Interviewer: The target is a response regulator from the archaeal family Haladaptataceae, and the chain shown may be one domain of it. Response regulators are the receiving half of two-component signalling systems.
Target sequence: MTDDSGKAALILALGRQKRNLELLAQMLREREYAVEIATSMPEFDGLVETRDDIALAILDVDGFTEDVWKRCEQLHDRGIPMLVLAASIPPAMREEALSRGVHTLLEKPVDKADLQATIRGLLRYIRRASE
Starting binder, a 78-residue minibinder: MEERELTPEEERALRILIRLFRIYQRAKEAGDEELKERAKEAIIRVLRRVSPEVRREFQRIAEEELGMDDDDAMAFFL

Modelled complex:
Amino acid sequence: MTDDSGKAALILALGRQKRNLELLAQMLREREYAVEIATSMPEFDGLVETRDDIALAILDVDGFTEDVWKRCEQLHDRGIPMLVLAASIPPAMREEALSRGVHTLLEKPVDKADLQATIRGLLRYIRRASE
Amino acid sequence: MEERELTPEEERALRILIRLFRIYQRAKEAGDEELKERAKEAIIRVLRRVSPEVRREFQRIAEEELGMDDDDAMAFFL
Repeated sequence: MTDDSGKAALILALGRQKRNLELLAQMLREREYAVEIATSMPEFDGLVETRDDIALAILDVDGFTEDVWKRCEQLHDRGIPMLVLAASIPPAMREEALSRGVHTLLEKPVDKADLQATIRGLLRYIRRASE
Repeated sequence: MEERELTPEEERALRILIRLFRIYQRAKEAGDEELKERAKEAIIRVLRRVSPEVRREFQRIAEEELGMDDDDAMAFFL
């Protein structure tokens, strides 16, 4: 997915397990997305602070504390769409995420085609909204 | 990354996952698509019910010791 300049859309991915982020990044780069990964909140915060071209954030929340939801609110304030991945999505988690501006939650493992379609949909929706 | 010891219940779940994965691998090698898919579905059902700690330990063992490839890792853990 590219922006109006033909530049690859930048996806920022957060997750506790670096191996899983590498697999995600591999899949996304095959679809010609640009990808930055972060395995800790400080690393994530640094990327959010320094990059002004983030088109989508994918947040694998397993293994993080409630601090992740504060970041969702910050991303929401910047107009960055968010996709949350979790092994389990109890009603309390869903309510928290939605109240913080999360657009979509998916329960892992996510079918590869479904994940890619969801990402395309989020990127297309936000692009149209900004037009 | 923070780690803790698995509880006895978690250790039992891990052993079940390893057994199921070996069934999955044997079915894959034999070209038995029906058994392969049933074993895959069973693994996913267990993974959805276990703690993150069990998921991480199973992934480490499967990839590092049991020969899980990247396509399977994507299917089970992503």
Which part of the target does the binder face?

Designer: It faces a helix carrying Arg19, Asn20, Leu23, Leu24 and Met27, plus nearby loops that include Asp62, Gly63, Ala87, Ser88 and the stretch from Lys108 to Asp111. So the site offers positive charge, a greasy helix face and a proline-containing loop. Everything here is computed, poses and outcomes alike: the changes in binding are predictions, not measurements. Each design modifies the template, the best version so far, and replaces it only if predicted affinity increases.

Interviewer: The first design carries E63L in the binder's helix 3 and D70Y in its helix 4. What happens?

Designer: Predicted affinity decreases sharply, so the template stays. In the template, binder Glu63 and Asp70 both form salt bridges with target Arg19, and Asp70 also packs against Leu23. The new pose is too uncertain to read contacts from. A likely reason is that both substitutions remove a negative charge facing an arginine.

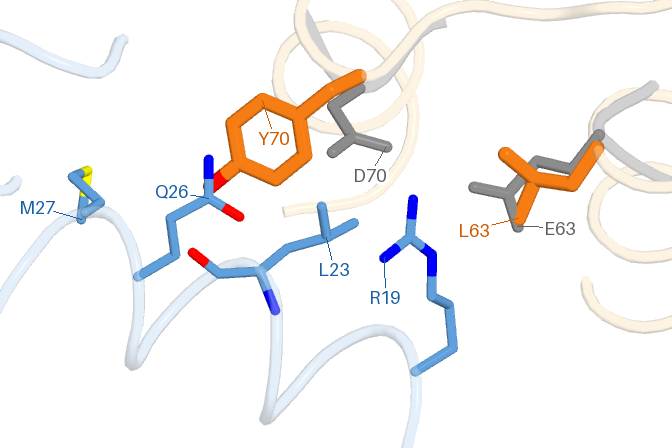
Close-up of D70Y and E63L laid onto the earlier pose, with old side chains gray, new ones orange and the target's Arg19, Leu23, Gln26 and Met27 blue. Only one of the repeated predictions is pictured each time, with dashes for its possible hydrogen bonds; the description keeps to bonds found in a majority of the models.

Interviewer: The next design keeps the charge with D70E and adds A73P, also in helix 4. How does it do?

Designer: It shows a decrease in predicted affinity. Binder Asp70 holds Arg19 and Leu23 in the template, while Ala73 only grazes Leu23. No trustworthy pose comes back for the variant. Proline tends to disrupt helices, which may contribute, but the two substitutions can't be separated.

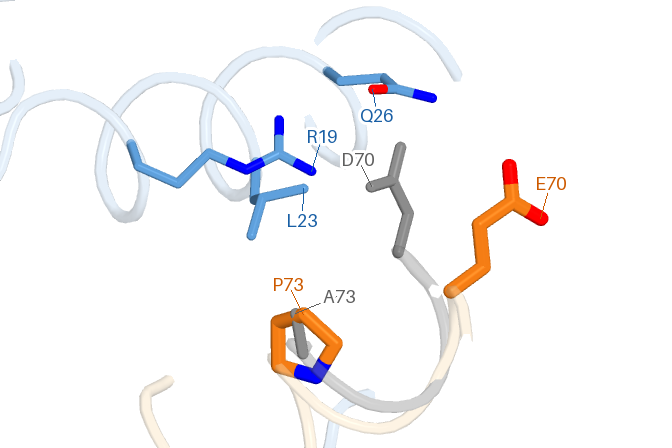
Close-up of D70E and A73P beside the target's Arg19, Leu23 and Gln26.

Interviewer: Now four substitutions in helix 4: D70L, A75I, F76L and F77T. Does the template change?

Designer: No, predicted affinity decreases. Besides the Asp70 contacts, the template has Ala75 and Phe76 lightly touching target Pro109, and Phe77 lightly touching Asn20, Lys108 and Pro109. The variant's contacts can't be read reliably. Losing the charge opposite Arg19 is a plausible factor, though any of the four could matter.

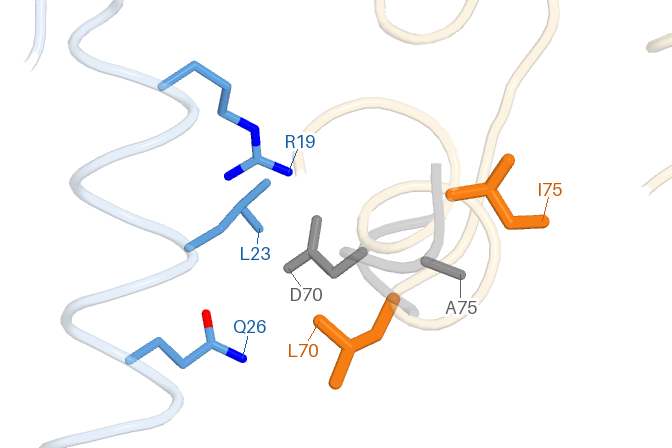
Close-up of D70L and A75I laid onto the earlier pose, with the target's Arg19, Leu23 and Gln26.

Interviewer: Helix 3 next, with R55M and E63K together?

Designer: The drop in predicted affinity is large. Binder Arg55 has only a slight contact with target Ala87, whereas Glu63 pairs with Arg19. The model settles on no dependable pose for the variant. Lysine at 63 would set positive charge against positive charge, which probably hurts.

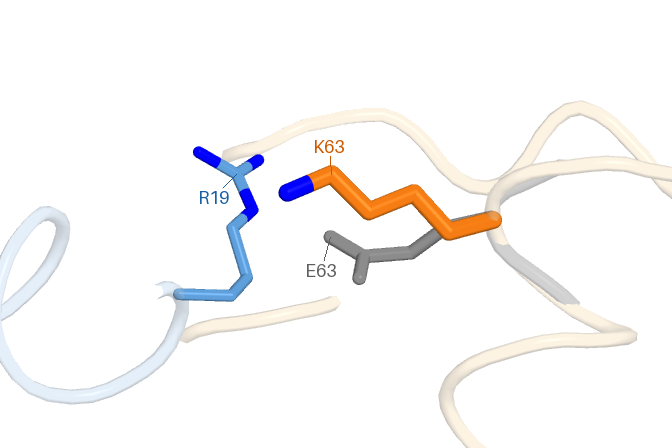
Close-up of E63K laid onto the earlier pose, with the target's Arg19.

Interviewer: Back to helix 4, with A73V and M74I. What do these do?

Designer: Predicted affinity increases, and both substitutions enter the template. Val73 now packs against target Leu23, which Ala73 only grazed, and residue 74 moves its packing from Leu23 and Gln26 to Met27. Elsewhere, binder Arg48 gains a hydrogen bond to the backbone of Lys108, Arg55 a salt bridge with Asp62, and Leu78 packing on Asn20. The extra nonpolar bulk at 73 may help, but the pair is untested separately.

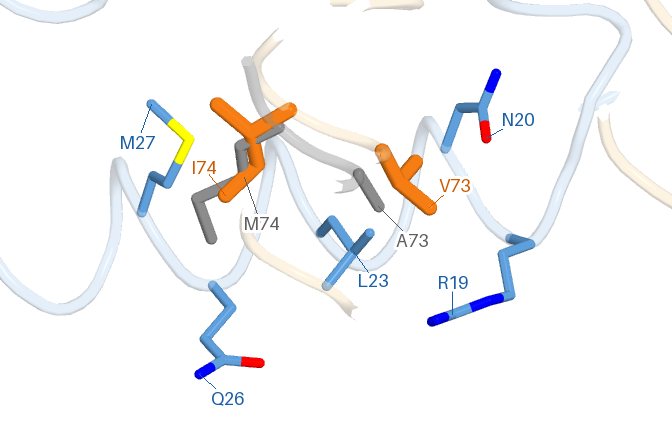
Close-up of M74I and A73V beside the target's Arg19, Asn20, Leu23, Gln26 and Met27.

Interviewer: From that template, D70A is combined with L78Q, at the binder's last residue. The result?

Designer: Predicted affinity falls a long way. In the template, Leu78 packs on target Asn20, Leu23 and Leu24 and shares a backbone-to-backbone hydrogen bond with Val110; Asp70 still holds Arg19. The variant's pose is unreliable. One substitution removes a charge and the other puts a polar group beside leucines, so either could be costly.

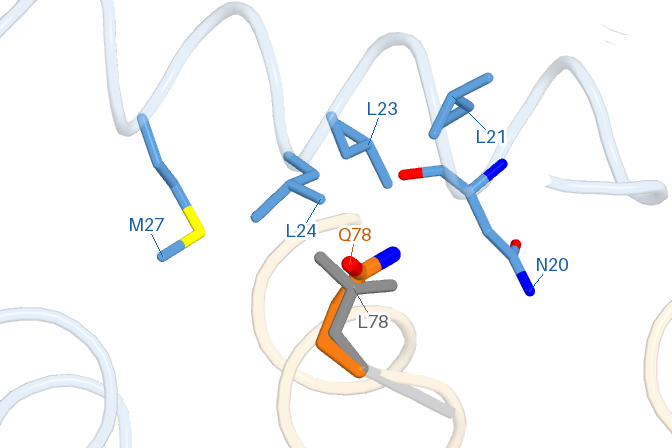
Close-up of L78Q laid onto the earlier pose, with the target's Asn20, Leu21, Leu23, Leu24 and Met27.

Interviewer: What about L47M in helix 2 with A75L, F76Q and F77L in helix 4?

Designer: This design has a much lower predicted affinity. Yet the template contacts at these positions are all slight: Leu47 with target Ala87, Ala75 and Phe76 with Pro109, and Phe77 with Asn20, Lys108 and Pro109. Without a confident new pose, those contacts don't explain so large a fall.

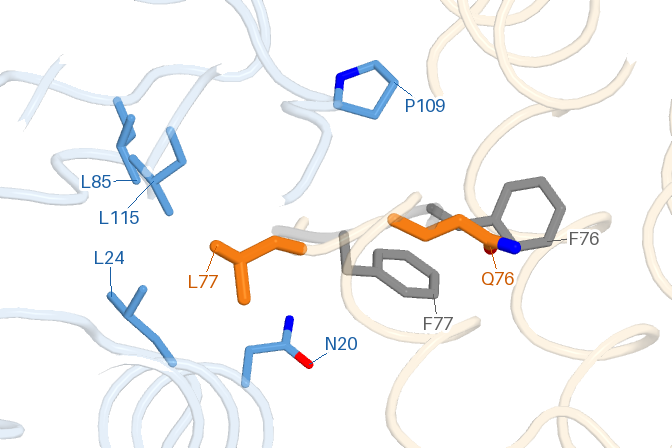
Close-up of F77L and F76Q beside the target's Asn20, Leu24, Leu85, Pro109 and Leu115.

Interviewer: L78Q returns, this time with R56K in helix 3. Is anything different?

Designer: Again predicted affinity decreases strongly. Arg56 packs on target Gln17 but lies near Arg16, a like charge that lysine would keep. The variant's contacts are unresolved. Glutamine's polarity beside Leu23 and Leu24 is the likelier problem, as L78Q is common to both poor designs.

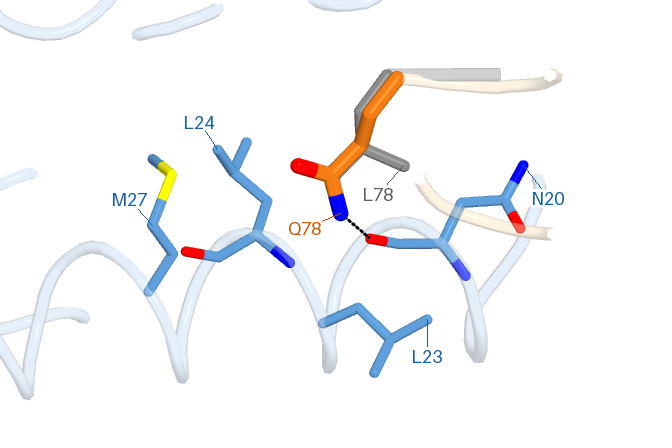
Close-up of L78Q beside the target's Asn20, Leu23, Leu24 and Met27.

Interviewer: Suppose position 78 stays nonpolar: L78F, along with R48K in helix 2?

Designer: Predicted affinity still decreases, though less drastically. Phe78 keeps every contact Leu78 had, including the backbone pairing with Val110. Lys48, however, packs on target Pro109 and loses Arg48's hydrogen bond to the backbone of Lys108. That loss may account for the result, but a cost from Phe78 isn't excluded.

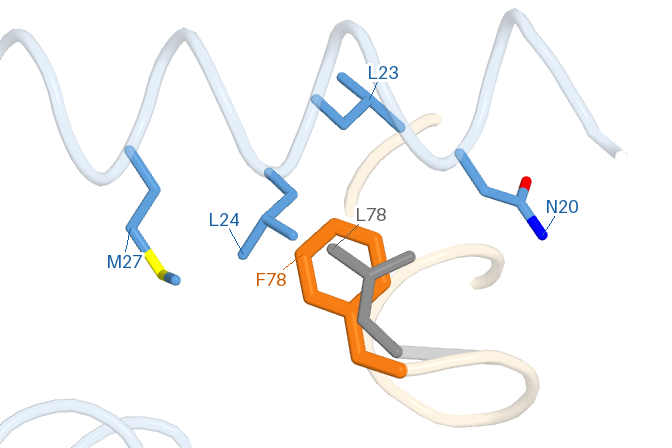
Close-up of L78F beside the target's Asn20, Leu23, Leu24 and Met27.

Interviewer: The next design has R48F, R55I, R56N and E63D. How does it compare with the template?

Designer: It compares poorly, with a predicted decrease. Phe48 packs on target Lys108 and Pro109 but gives up the hydrogen bond. Ile55 loses the salt bridge with Asp62 and most of the packing on Ala87, and Asn56 barely reaches Gln17. Asp63 keeps its salt bridge with Arg19 but not the packing, plausibly because aspartate is shorter. Val73's new packing on Asn20 doesn't make up for this.

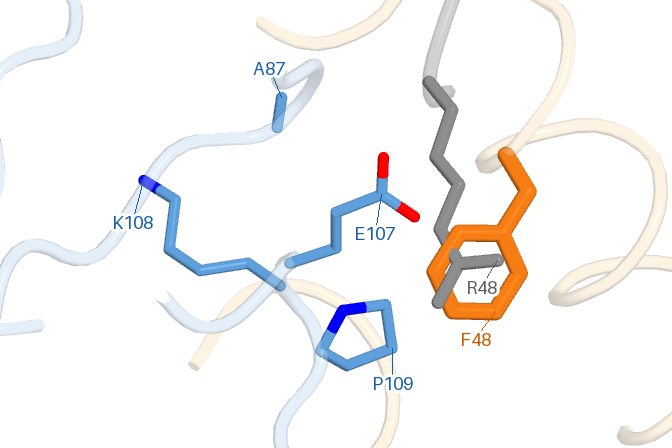
Close-up of R48F beside the target's Ala87, Glu107, Lys108 and Pro109.

Interviewer: Now two aromatics, I44W in helix 2 and R55F in helix 3?

Designer: Predicted affinity increases, giving a new template with both. Trp44 packs on target Pro109, Val110 and Asp111, where Ile44 reached only Pro109. Phe55 trades the salt bridge with Asp62 for packing on Ala87 and Lys108. Leu47 now packs on Pro109, Pro52 packs on Ser88, and Arg48's hydrogen bond shifts to the backbone of Pro109. Arg56 loses Gln17, and Leu78 loses Leu23. Broad aromatic surfaces probably suit this loop, though the pair shares the credit.

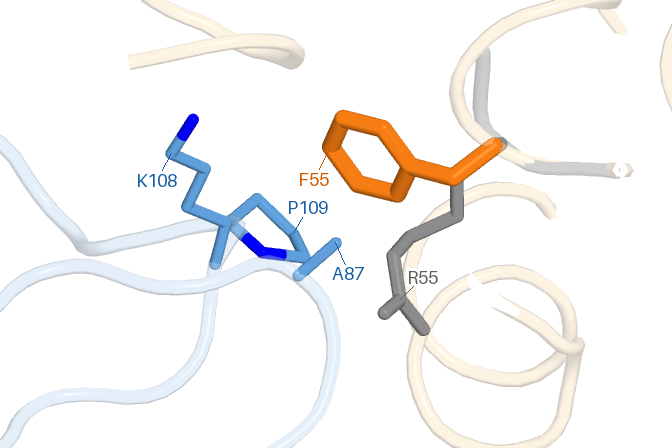
Close-up of R55F, with the old binder laid onto the new pose and the target's Ala87, Lys108 and Pro109.

Interviewer: M1N, R22I, P52L and A75T come next, spread along the chain. What do they achieve?

Designer: Another increase in predicted affinity, so all four are carried forward. The contacts explain little of it. Leu52 packs on target Asp62 instead of Ser88, Asn1 loses a faint touch on Gly63, Thr75 still only brushes Pro109, and residue 22 has no steady target contact before or after.

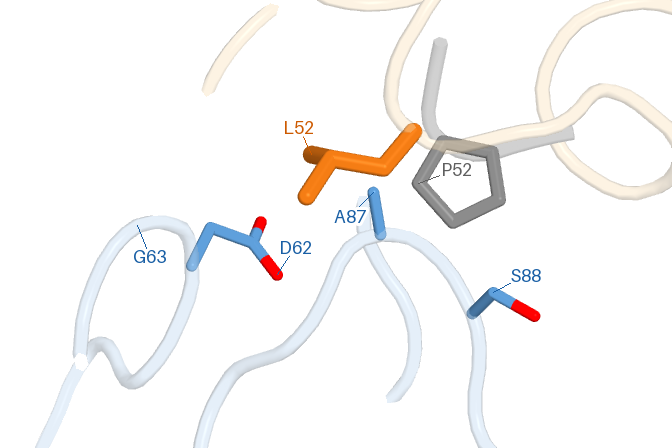
Close-up of P52L beside the target's Asp62, Gly63, Ala87 and Ser88.

Interviewer: What follows from W44K, D70E, F77D and L78F together?

Designer: A large decrease in predicted affinity, and the template stands. It has Trp44 on the Pro109 to Asp111 loop, Asp70 on Arg19 and Leu23, Phe77 hydrogen-bonded through its backbone to Asn20, and Leu78 on Asn20 and Leu24. The variant's pose isn't reliable. Swapping a broad aromatic for charged lysine at 44 is one probable cost among several.

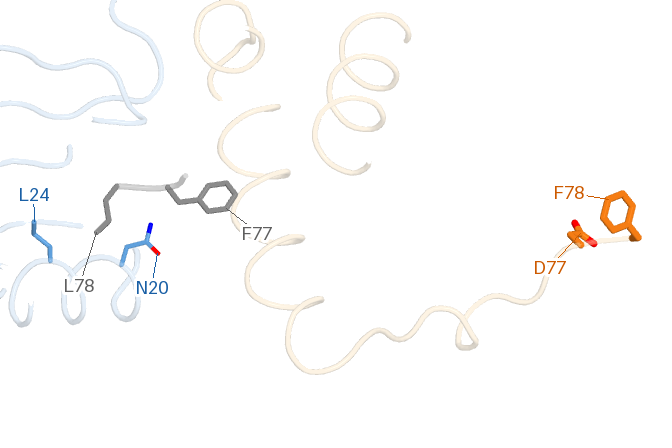
Close-up of L78F and F77D laid onto the earlier pose, with the target's Asn20 and Leu24.

Interviewer: And E2V, L52F, D70M and F76D?

Designer: Predicted affinity drops heavily. Glu2 has no steady contact in the template, Leu52 packs on target Asp62, and Phe76 only skims Pro109. Asp70 has the most to lose, since methionine can't form its salt bridge with Arg19. That is an inference, as the variant yields no clear contacts.

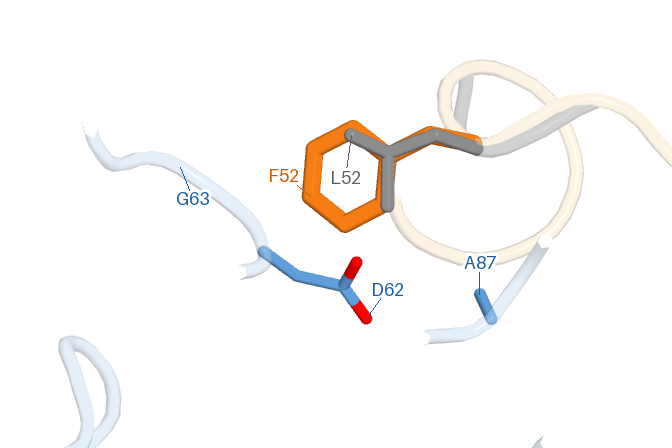
Close-up of L52F laid onto the earlier pose, with the target's Asp62, Gly63 and Ala87.

Interviewer: D70M appears again, now with F55A. Where does that lead?

Designer: To another steep predicted decrease. The template's Phe55 packs on target Ala87 and Lys108, and alanine is too small to offer the same surface. Asp70's charge goes too. With the new pose unresolved, the two losses can't be weighed against each other.

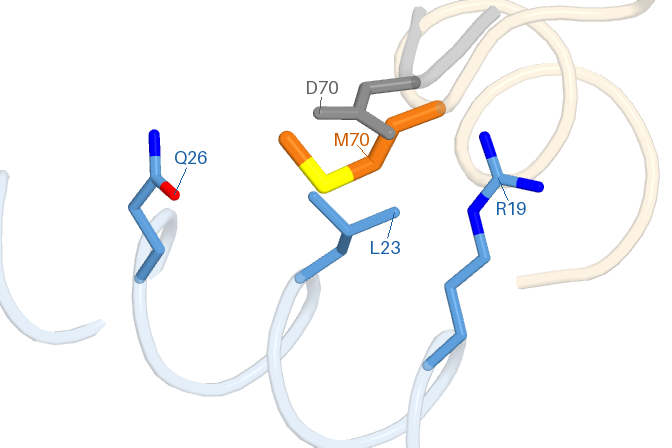
Close-up of D70M laid onto the earlier pose, with the target's Arg19, Leu23 and Gln26.

Interviewer: How does the template respond to L47A and F76Y?

Designer: Badly: predicted affinity is far lower. Leu47 packs on target Pro109 and Phe76 just touches it. Alanine leaves less nonpolar surface there, a reasonable explanation, although no confident pose confirms it and F76Y may contribute.

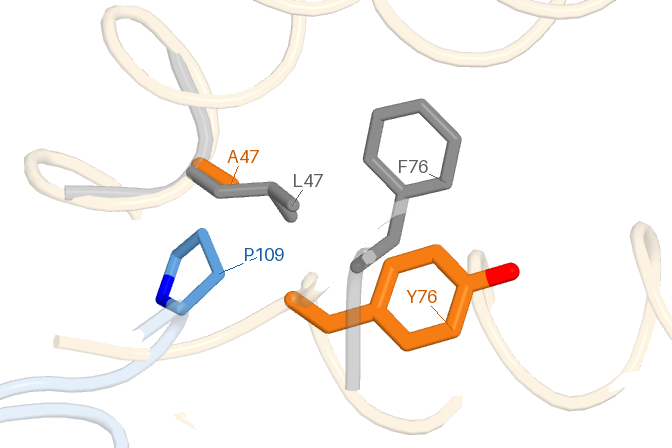
Close-up of F76Y and L47A laid onto the earlier pose, with the target's Pro109.

Interviewer: I18L and E29R both sit in helix 1. Do they matter?

Designer: Predicted affinity is essentially unchanged, and the template is kept. Neither position has a steady target contact before or after, which fits the flat result.

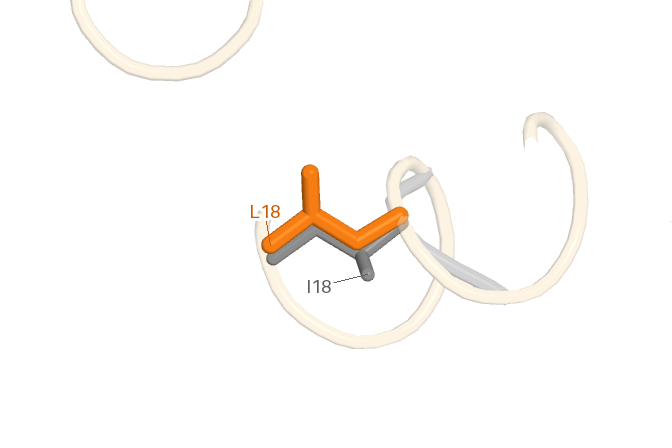
Close-up of I18L, where no target residue is near enough to be drawn.

Interviewer: What if residue 47 grows instead, with L47F, alongside D69Y in the loop before helix 4?

Designer: Predicted affinity decreases greatly. Leu47 packs on target Pro109, and Asp69 has a slight contact with Arg19. Phenylalanine may be too bulky at 47, and D69Y removes a negative charge near an arginine. The variant's contacts can't be read, so the cause stays open.

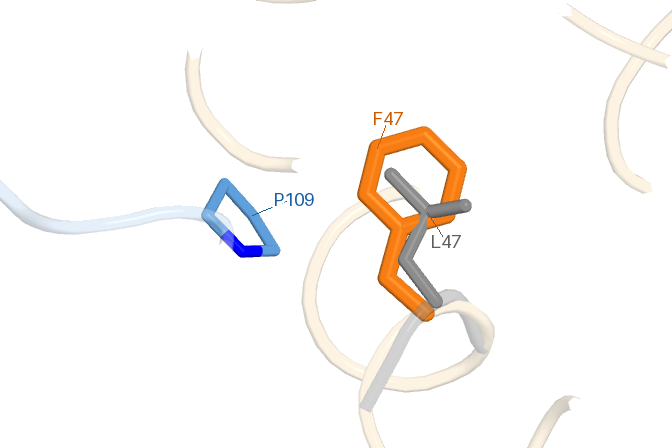
Close-up of L47F laid onto the earlier pose, with the target's Pro109.

Interviewer: Which design ends up best?

Designer: The one with M1N, R22I, P52L and A75T, built on A73V, M74I, I44W and R55F. Its predicted affinity is far higher than the starting design's, and its predicted interface is confident.
Final sequence: NEERELTPEEERALRILIRLFIIYQRAKEAGDEELKERAKEAIWRVLRRVSLEVFREFQRIAEEELGMDDDDVITFFL

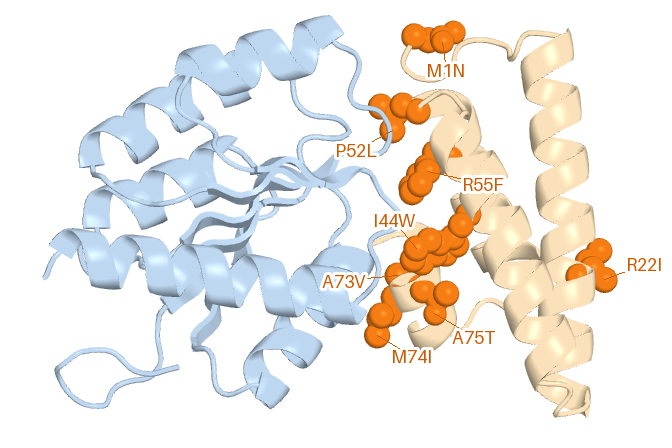
The whole final complex, with the target pale blue, the binder pale orange and the side chains that differ from the start shown as orange spheres.

Interviewer: So what does this target want from a binder?

Designer: The predictions favor negative charge facing target Arg19, from Glu63 and Asp70. Every design that changes either one loses predicted affinity, even when the charge is kept, though always alongside other substitutions. Next to them, Gln59 hydrogen-bonds to Asn20 and is never varied. Val73 packs on Arg19, Asn20 and Leu23, and Ile74 on Lys112, so modest nonpolar side chains look suitable there; proline at 73 appears in a poorer design.

For the Pro109 loop, the predictions favor tryptophan at 44, leucine at 47 and phenylalanine at 55, which also covers Ala87. Arg48 is worth keeping for its hydrogen bond to the loop's backbone. Leucine suits the chain's end at 78: glutamine accompanies large losses, and phenylalanine does no better. Phe76 and Phe77 are also best left alone, although their contacts don't fully show why.

What to avoid, then, is lost or reversed charge near Arg19, polar groups against the leucines, and shrunken side chains against the loop. Since substitutions are always tested in groups, these remain leanings rather than proven rules.